Designing a nanobody against Regulation of enolase protein 1

The target is Regulation of enolase protein 1 from Obtectomera, possibly a single domain of it: MQVCVEANFEELYDQAGVMIYSDEKHWLKAGIEFNDGQPMIASVLTNELSDWATGIFTGNPGKFWMRITRVDRVICVKYSTDKIAWHLLRLCPYHEVDKYFVGVFSCSPKRENLKVIFRELSFSVPQEDILHSN

The starting nanobody, numbered sequentially along its chain: QVQLVESGGGLVQAGGSLRLSCAASGLTSRKYNAGWFRQAPGKEREFVAAIFSNGSLAYADSVKGRFTISRDNSKNTQYLQMNSLKPEDTAVYYCAAAEAPPFVFVMNYEYWGQGTQVTVSS

A model of the two together, with the target as the first chain:
């Protein structure tokens, strides 16, 4: 799945991006989270317990692209600021299930006014080399 | 009992516009995700647009910049404004609704309308 995310990240814990969901104990979310006064590129893997990773986002946080790909037991999340160069955000195993949901998410626990526009939502077959391909 | 009723479909020339409406009844209002899907003859049903319980929006790549989803909560009605219509937009359009979780899925809707035909001629 690939999507363009348009948002104004302004308040603490404003967040939006892509998500895989199986149940309350097994999911992955990835995207921008506003923290420490700036937009951070972040992911959370929940496999009964949550594993958070975060980094500094460089580029326009108001418009960016996300790609989430599953091949076998592996999830690969990439992001882009120009839709040309893609950066690896996370490569991780995921809870083995036959059925799961793939979608988008947004959350703003400190305010009600975060509006996110998800554009260019598309689904495609995974590339043969998901780690090193654009 | 939740019911969704589409209206506003019809025949239009390429480059024209239509506005689809979806009237919802039986929902506990403000906590639902609403969406539009379409199905052309011989094709699978595809996602078009969604408006989520928090007011966030999603659009398929195929309708980029041409379609706009909106909602009037006072009337429990959602709208799909379709501009710059192409023959490829010819399909039966379905509105859909789901109870809103704290996160959003574009393909997991509980309630469906009967559909409205949109035909775009060249």
């Amino acid at each position: 799945m690939q999507v363009c995310v348009e948002a104004n990240f302004e308040e603490l814990y404003d967040q939006a991006g892509v998500m895989i969901y199986s149940d309350e104990k097994h999911w992955l979310k990835a995207g921008i989270e506003f923290n420490d006064g700036q937009p951070m590129i972040a992911s959370v893997l929940t496999n009964e317990l949550s594993d958070w990773a975060t980094g500094i986002f460089t580029g326009n946080p108001g418009k960016f692209w996300m790609r989430i790909t599953r091949v076998d037991r592996v999830i690969c999340v990439k992001y882009s600021t120009d839709k040309i160069a893609w950066h690896l955000l996370r490569l991780c195993p995921y809870h083995e299930v036959d059925k799961y949901f793939v979608g988008v998410f947004s959350c703003s626990p400190k305010r009600e006014n975060l509006k996110v526009i998800f554009r260019e939502l598309s689904f495609s077959v995974p590339q043969e080399d998901i780690l090193h391909s654009n | 009992q939740v019911q969704l009723v589409e209206s506003g479909g019809g025949l239009v020339q390429a480059g024209g516009s239509l506005r689809l409406s979806c009237a919802a009844s039986g929902l506990t209002s403000r906590k639902y995700n609403a969406g539009w899907f379409r199905q052309a003859p011989g094709k699978e049903r595809e996602f078009v647009a969604a408006i989520f319980s928090n007011g966030s929006l999603a659009y398929a790549d195929s309708v980029k910049g041409r379609f706009t989803i909106s909602r009037d909560n006072s009337k429990n009605t959602q709208y799909l404004q379709m501009n710059s219509l192409k023959p490829e937009d010819t399909a039966v359009y379905y509105c859909a609704a789901a109870e809103a979780p704290p996160f959003v899925f574009v393909m997991n809707y509980e309630y469906w309308g009967q559909g409205t035909q949109v035909t775009v001629s060249s």

Every structure and outcome here is a computed prediction, and none has been tested at the bench.

Q: What is the predicted binding consequence of A58->W in the nanobody?

A: Decline, and a steep one. In the binder's CDR2, A58 rests against target F118. With tryptophan there, the mutant has no reliable placement on the target, which suggests that the double ring is too large for the space. The starting design remains the incumbent, our best so far.

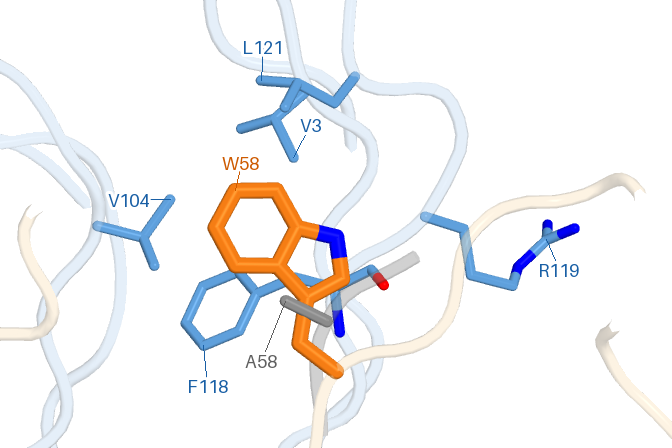
A58->W near target V104, F118 and L121, with the old side chain gray, the new one orange and target residues blue. Only one of the repeated predictions is pictured each time, with dashes for its possible hydrogen bonds; the text goes by what most predictions agree on, which may be fewer bonds.

Q: If S56->Y/A58->I were made, would binding suffer?

A: Yes, predicted binding suffers badly. Binder S56 hydrogen-bonds to target S106 and to the backbone of target V116, against which it also packs. Tyrosine carries its hydroxyl much farther out, and isoleucine adds bulk beside target F118. No dependable complex emerges, and either change could be responsible.

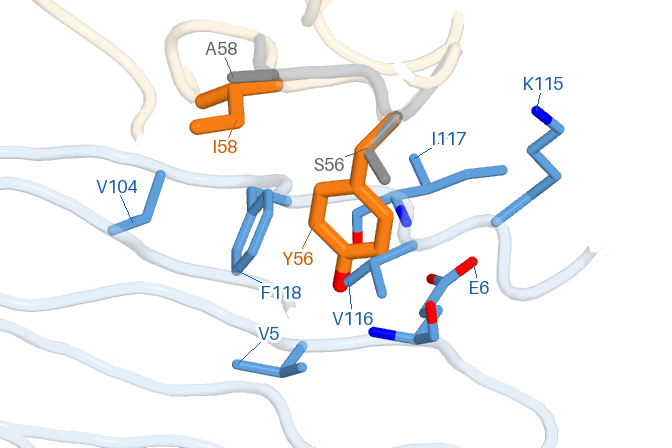
S56->Y/A58->I laid onto the incumbent's pose, with target V104, V116 and F118.

Q: So if I introduce N54->S/S56->R, does binding go down?

A: Yes, it drops sharply in the prediction. Like S56, binder N54 hydrogen-bonds to target S106, and it also has a backbone hydrogen bond with target K115. Shortening one partner while greatly lengthening the other may undo this compact polar arrangement, and the docking becomes uncertain.

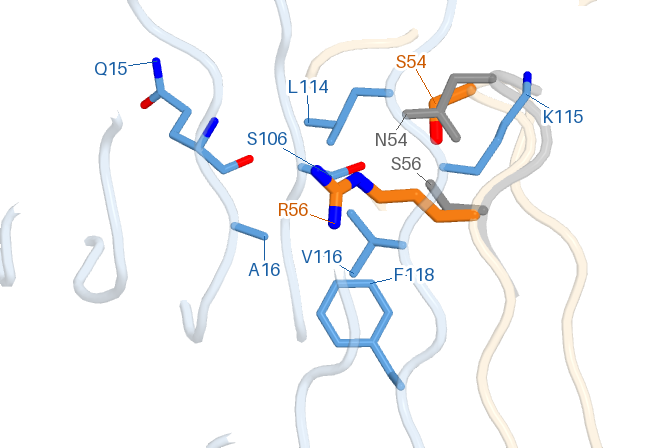
N54->S/S56->R laid onto the incumbent's pose, with target S106, K115 and V116.

Q: Would the N54->M/F103->W mutant outcompete the incumbent for the target?

A: No, it is expected to lose by a wide margin. Methionine lacks the hydrogen-bonding amide of N54, while tryptophan enlarges the CDR3 ring that lies against target M19. With no trustworthy structure for the mutant, we cannot separate lost polarity from crowding.

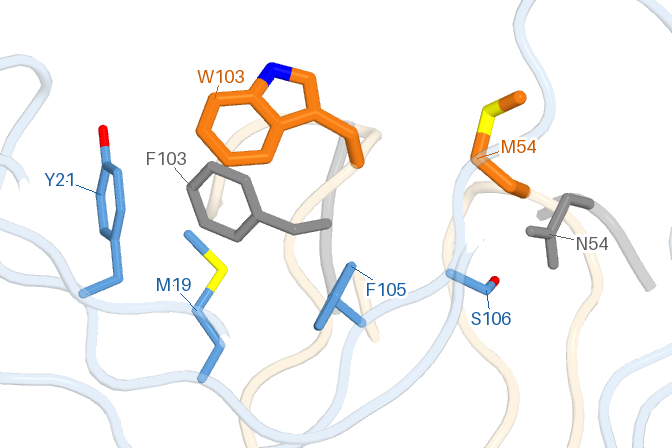
N54->M/F103->W with target M19, Y21, F105 and S106.

Q: Could you help me check whether N54->Y/Y59->V is a better binder than the incumbent?

A: It is predicted to be a far poorer one. Binder Y59 leans on target I117 and makes backbone hydrogen bonds with target F118, E120 and L121. Valine could in principle keep those bonds, but it has less reach, and tyrosine at 54 replaces a small amide with a large ring. The pair leaves no convincing binding mode.

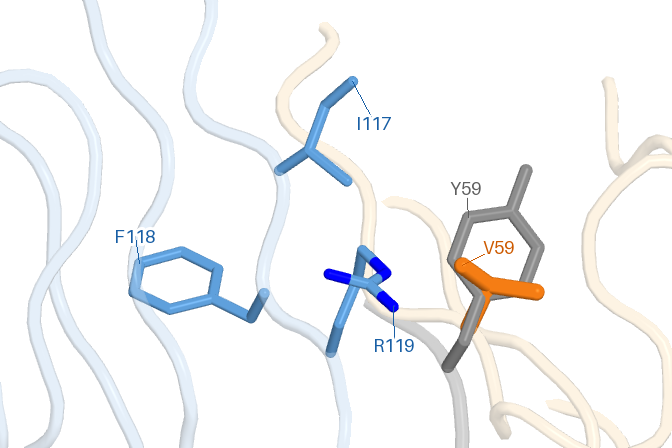
The Y59->V change with target I117, F118 and R119.

Q: Can you tell me, please, whether binding gets worse or better with G55->F/S56->R?

A: Much worse, by the prediction. Binder G55 only grazes target K115, but glycine permits tight turns that other residues resist. Phenylalanine may strain the loop, or arginine may not fit where serine bonds to target S106 and V116. The modelled complex is too uncertain to decide.

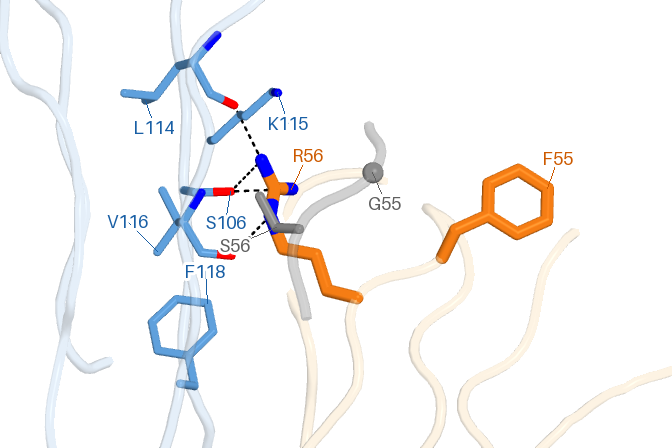
G55->F/S56->R with target S106, K115 and V116.

Q: What verdict describes the predicted effect of A58->V/N108->F on binding?

A: Improvement. Where alanine touches only target F118, valine also reaches target V104 and L121, apparently filling a small hydrophobic hollow. In CDR3, F108 meets target F101 as asparagine does, but offers it a nonpolar ring. This mutant alone cannot divide the credit, and both changes pass into the new incumbent.

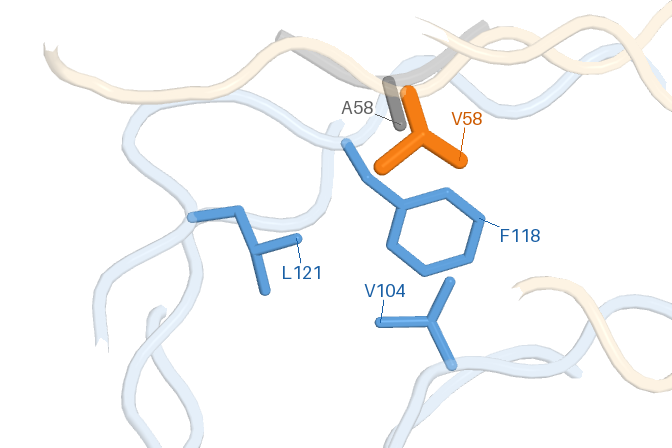
The A58->V change with target V104, F118 and L121.

Q: If we made F52->P/L57->K, would binding suffer?

A: Yes, the computed loss is severe. Binder F52 covers target V104, S106 and F118. Binder L57 pairs its backbone with target V116 and F118 and lays its side chain on target I117. Proline removes the aromatic ring and constrains the backbone, while lysine brings charge to a nonpolar contact. Either could explain why the mutant finds no settled position.

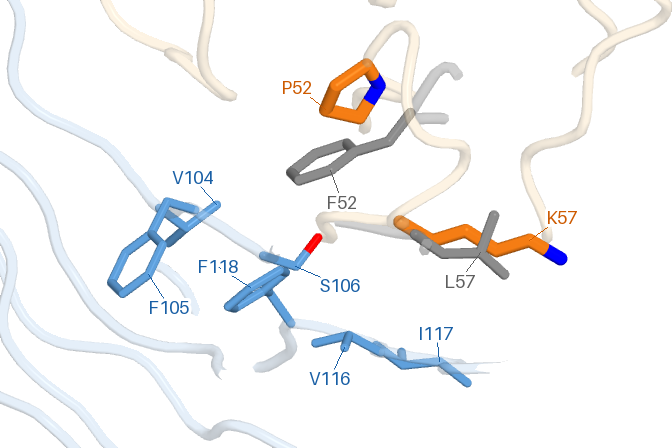
F52->P/L57->K with target V104, S106, I117 and F118.

Q: So if I introduce L57->F by itself, does binding go down?

A: Yes, predicted binding falls a long way. The backbone hydrogen bonds to target V116 and F118 survive, but neither binder residue 57 nor its neighbour Y59 packs against target I117 any longer. The likely lesson is that backbone pairing needs well-fitting side chains, and that hydrophobic residues are not interchangeable.

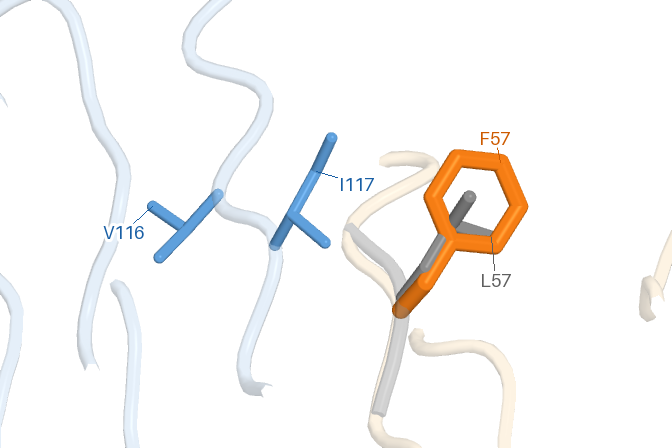
L57->F with target V116 and I117.

Q: Would F52->Y/S56->H outcompete the incumbent?

A: No, it is predicted to lose heavily. Tyrosine adds a hydroxyl to a ring lying on the largely nonpolar patch around target V104 and F118. Histidine puts a ring where little serine approaches the target backbone. Both are plausible costs, but there is no credible complex in which to check them.

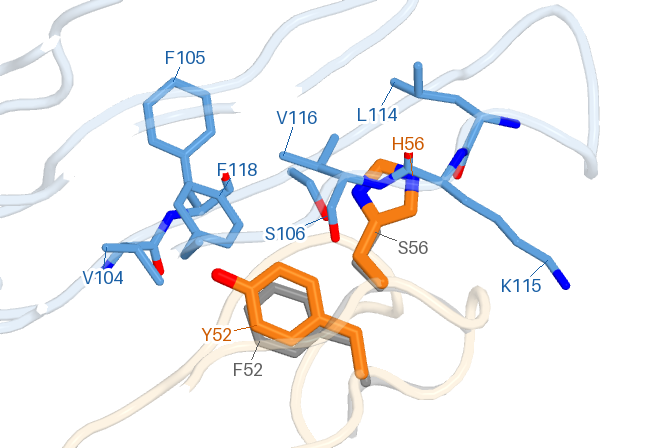
F52->Y/S56->H laid onto the incumbent's pose, with target V104, S106, V116 and F118.

Q: I would be grateful for a check on P102->D: is it a better binder than the incumbent?

A: Yes, it is modelled as the better binder. P102 in CDR3 has no lasting contact with the target, and aspartate merely brushes target S106. Farther along the loop, however, binder V106 gains packing against target L121. The aspartate's own contacts explain little, so perhaps removing proline lets the loop settle differently. This mutant becomes the incumbent.

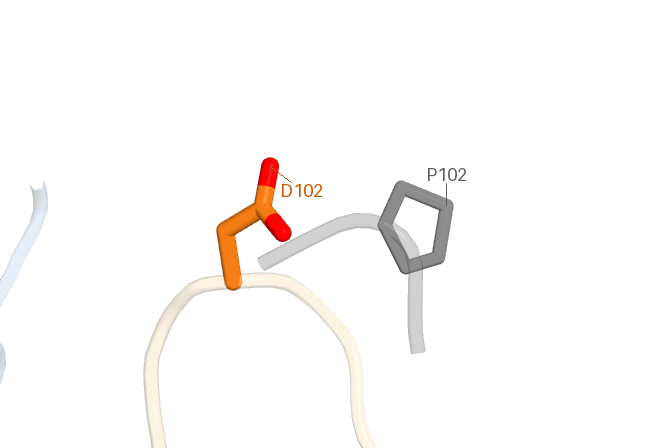
P102->D with the old binder laid onto the new pose and no target residue near enough to draw.

Q: Does binding get worse or better with V58->I/Y109->V, please?

A: Far worse, in the computed comparison. Isoleucine is just one carbon larger than the valine nestled among target V104, F118 and L121, yet the docking turns unreliable. That hints at a tight space. Still, binder Y109 may support its own loop despite having no consistent target contact, so the cause stays open.

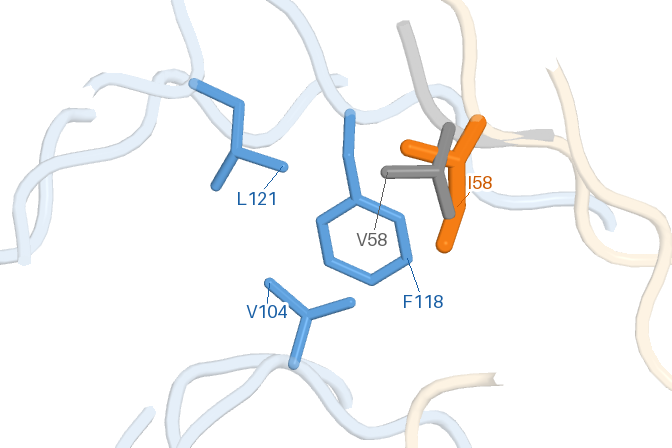
The V58->I change with target V104, F118 and L121.

Q: What is F52->H/M107->L expected to bring for binding?

A: Decline. In the incumbent, F52 packs against target V104 and M107 just reaches target F123. Neither replacement stays in touch with the target. The smaller, more polar histidine probably suits the nonpolar patch less well, though the shorter leucine may contribute.

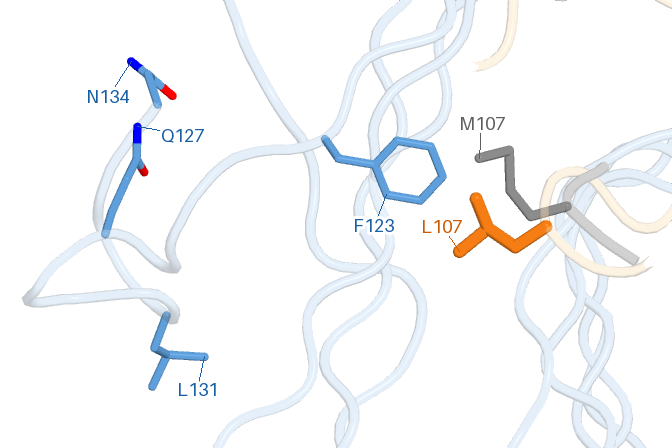
The M107->L change with target F123, Q127, L131 and N134.

Q: Would binding suffer if S56->G/Y109->E were made?

A: Yes, it is predicted to weaken. Glycine gives up serine's hydrogen bonds and only skims target S106 and V116. Binder residue 109 still does not engage the target, and binder V106 loses its packing on target L121. Smallness alone seems insufficient at 56, although the glutamate may also disturb CDR3.

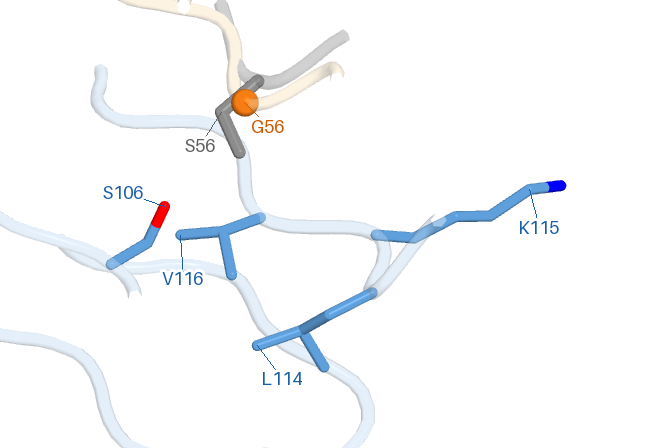
The S56->G change with target S106, L114, K115 and V116.

Q: So if I introduce P101->S/V106->I, does binding go down?

A: No, predicted binding goes up. Binder I106 keeps valine's contacts with target G103 and L121, extends to target F123, and forms a backbone hydrogen bond with target V102. Binder D102 now also rests on target C107. Isoleucine's extra reach is an appealing explanation, but S101, while not holding the target itself, may help by relaxing the loop. Both changes join the incumbent.

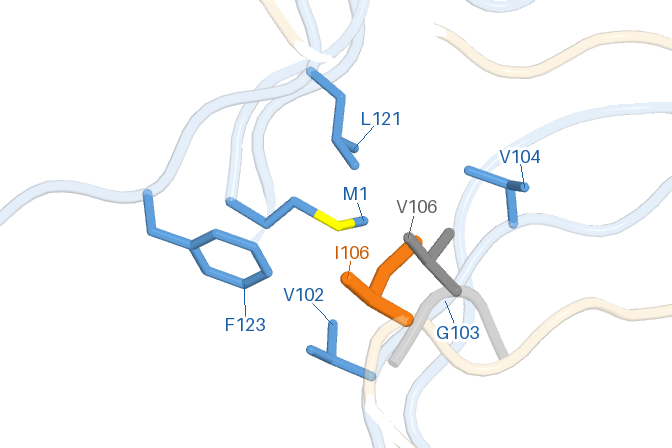
The V106->I change with target V102, G103, L121 and F123.

Q: Would V58->F/I106->K beat the incumbent to the target?

A: No, it is expected to fall far behind. Phenylalanine demands much more room than valine beside target V104 and F118, and lysine brings a charge to target L121 and F123. Crowding, an unpaired charge or both could account for the absence of a well-defined complex.

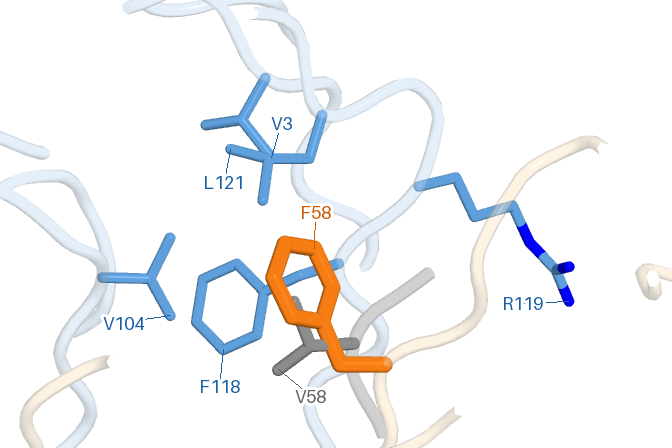
The V58->F change with target V104, F118 and L121.

Q: Could you check for me whether S56->Y/I106->V binds better than the incumbent?

A: It is a much poorer binder in the prediction. The changes remove the serine bonded to the backbone of target V116 and trim the side chain reaching target F123, leaving the binder's placement in doubt. Earlier incumbents dock with valine at 106, so the bulky tyrosine is the likelier cause.

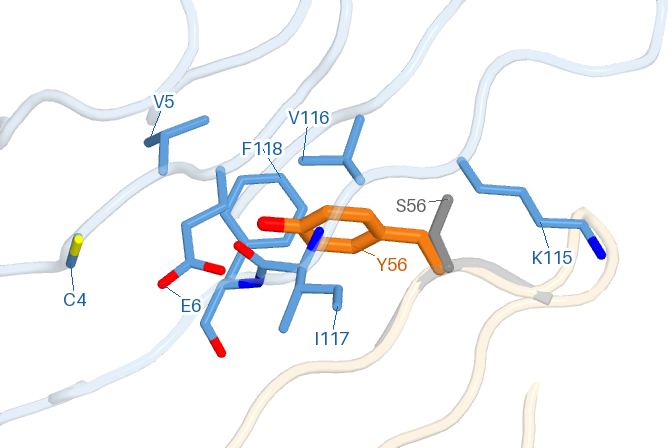
The S56->Y change laid onto the incumbent's pose, with target K115, V116, I117 and F118.

Q: Can you tell me whether binding gets worse or better with V58->A?

A: Worse, according to the prediction. Alanine keeps its contact with target F118 but no longer reaches target V104. CDR3 loosens too: binder D102 and I106 lose their backbone bonds to target S106 and V102 respectively, and binder F105 leaves target F101. This lone reversal isolates a contribution from V58 and suggests that its packing helps seat the neighbouring loop. The incumbent stands.

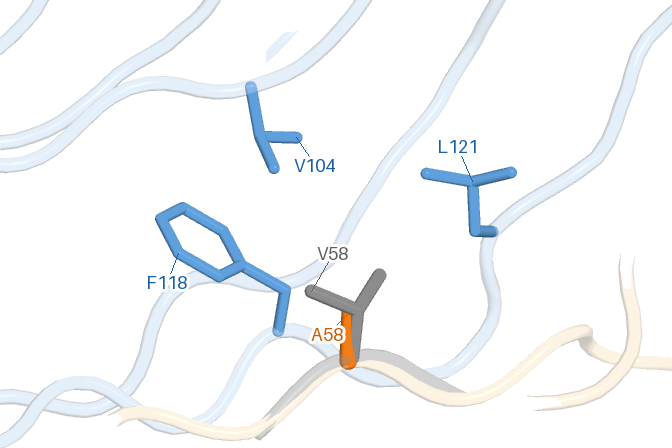
V58->A with target V104, F118 and L121.

The best design overall carries A58->V/P101->S/P102->D/V106->I/N108->F, has a confidently modelled interface, and is predicted to bind far better than the start: QVQLVESGGGLVQAGGSLRLSCAASGLTSRKYNAGWFRQAPGKEREFVAAIFSNGSLVYADSVKGRFTISRDNSKNTQYLQMNSLKPEDTAVYYCAAAEASDFVFIMFYEYWGQGTQVTVSS

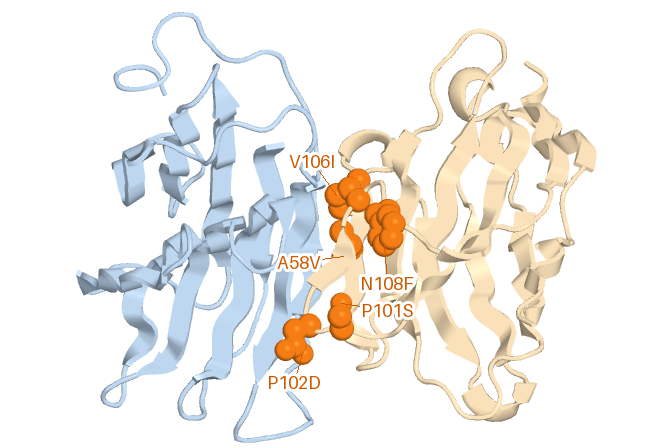
The whole final complex, with the target pale blue, the binder pale orange and side chains that differ from the start as orange spheres.

What does this target want from a binder? The predictions favor backbone pairing along its strands, supported by closely fitted nonpolar side chains. Binder L57, Y59 and D61 pair with the target stretch from V116 to L121, while binder D102, V104 and I106 pair with target S106, V104 and V102 respectively.

In CDR2, they favor phenylalanine at 52, a small hydrogen-bonding serine at 56, leucine at 57 against target I117, and valine at 58, where alanine appears too small and every larger residue tried belongs to a much poorer mutant. In CDR3, they favor aspartate over proline at 102 and, as a pair, serine at 101 with isoleucine at 106. Binder F103, F105 and F108 supply rings against target M19, Y21 and F101, although none is tested alone.

The predictions argue against aromatic rings at binder positions 57 and 58. Less certainly, because these changes come only in pairs, they also argue against bulk at 56, replacing F52 or N54, and charge at 57 or 106.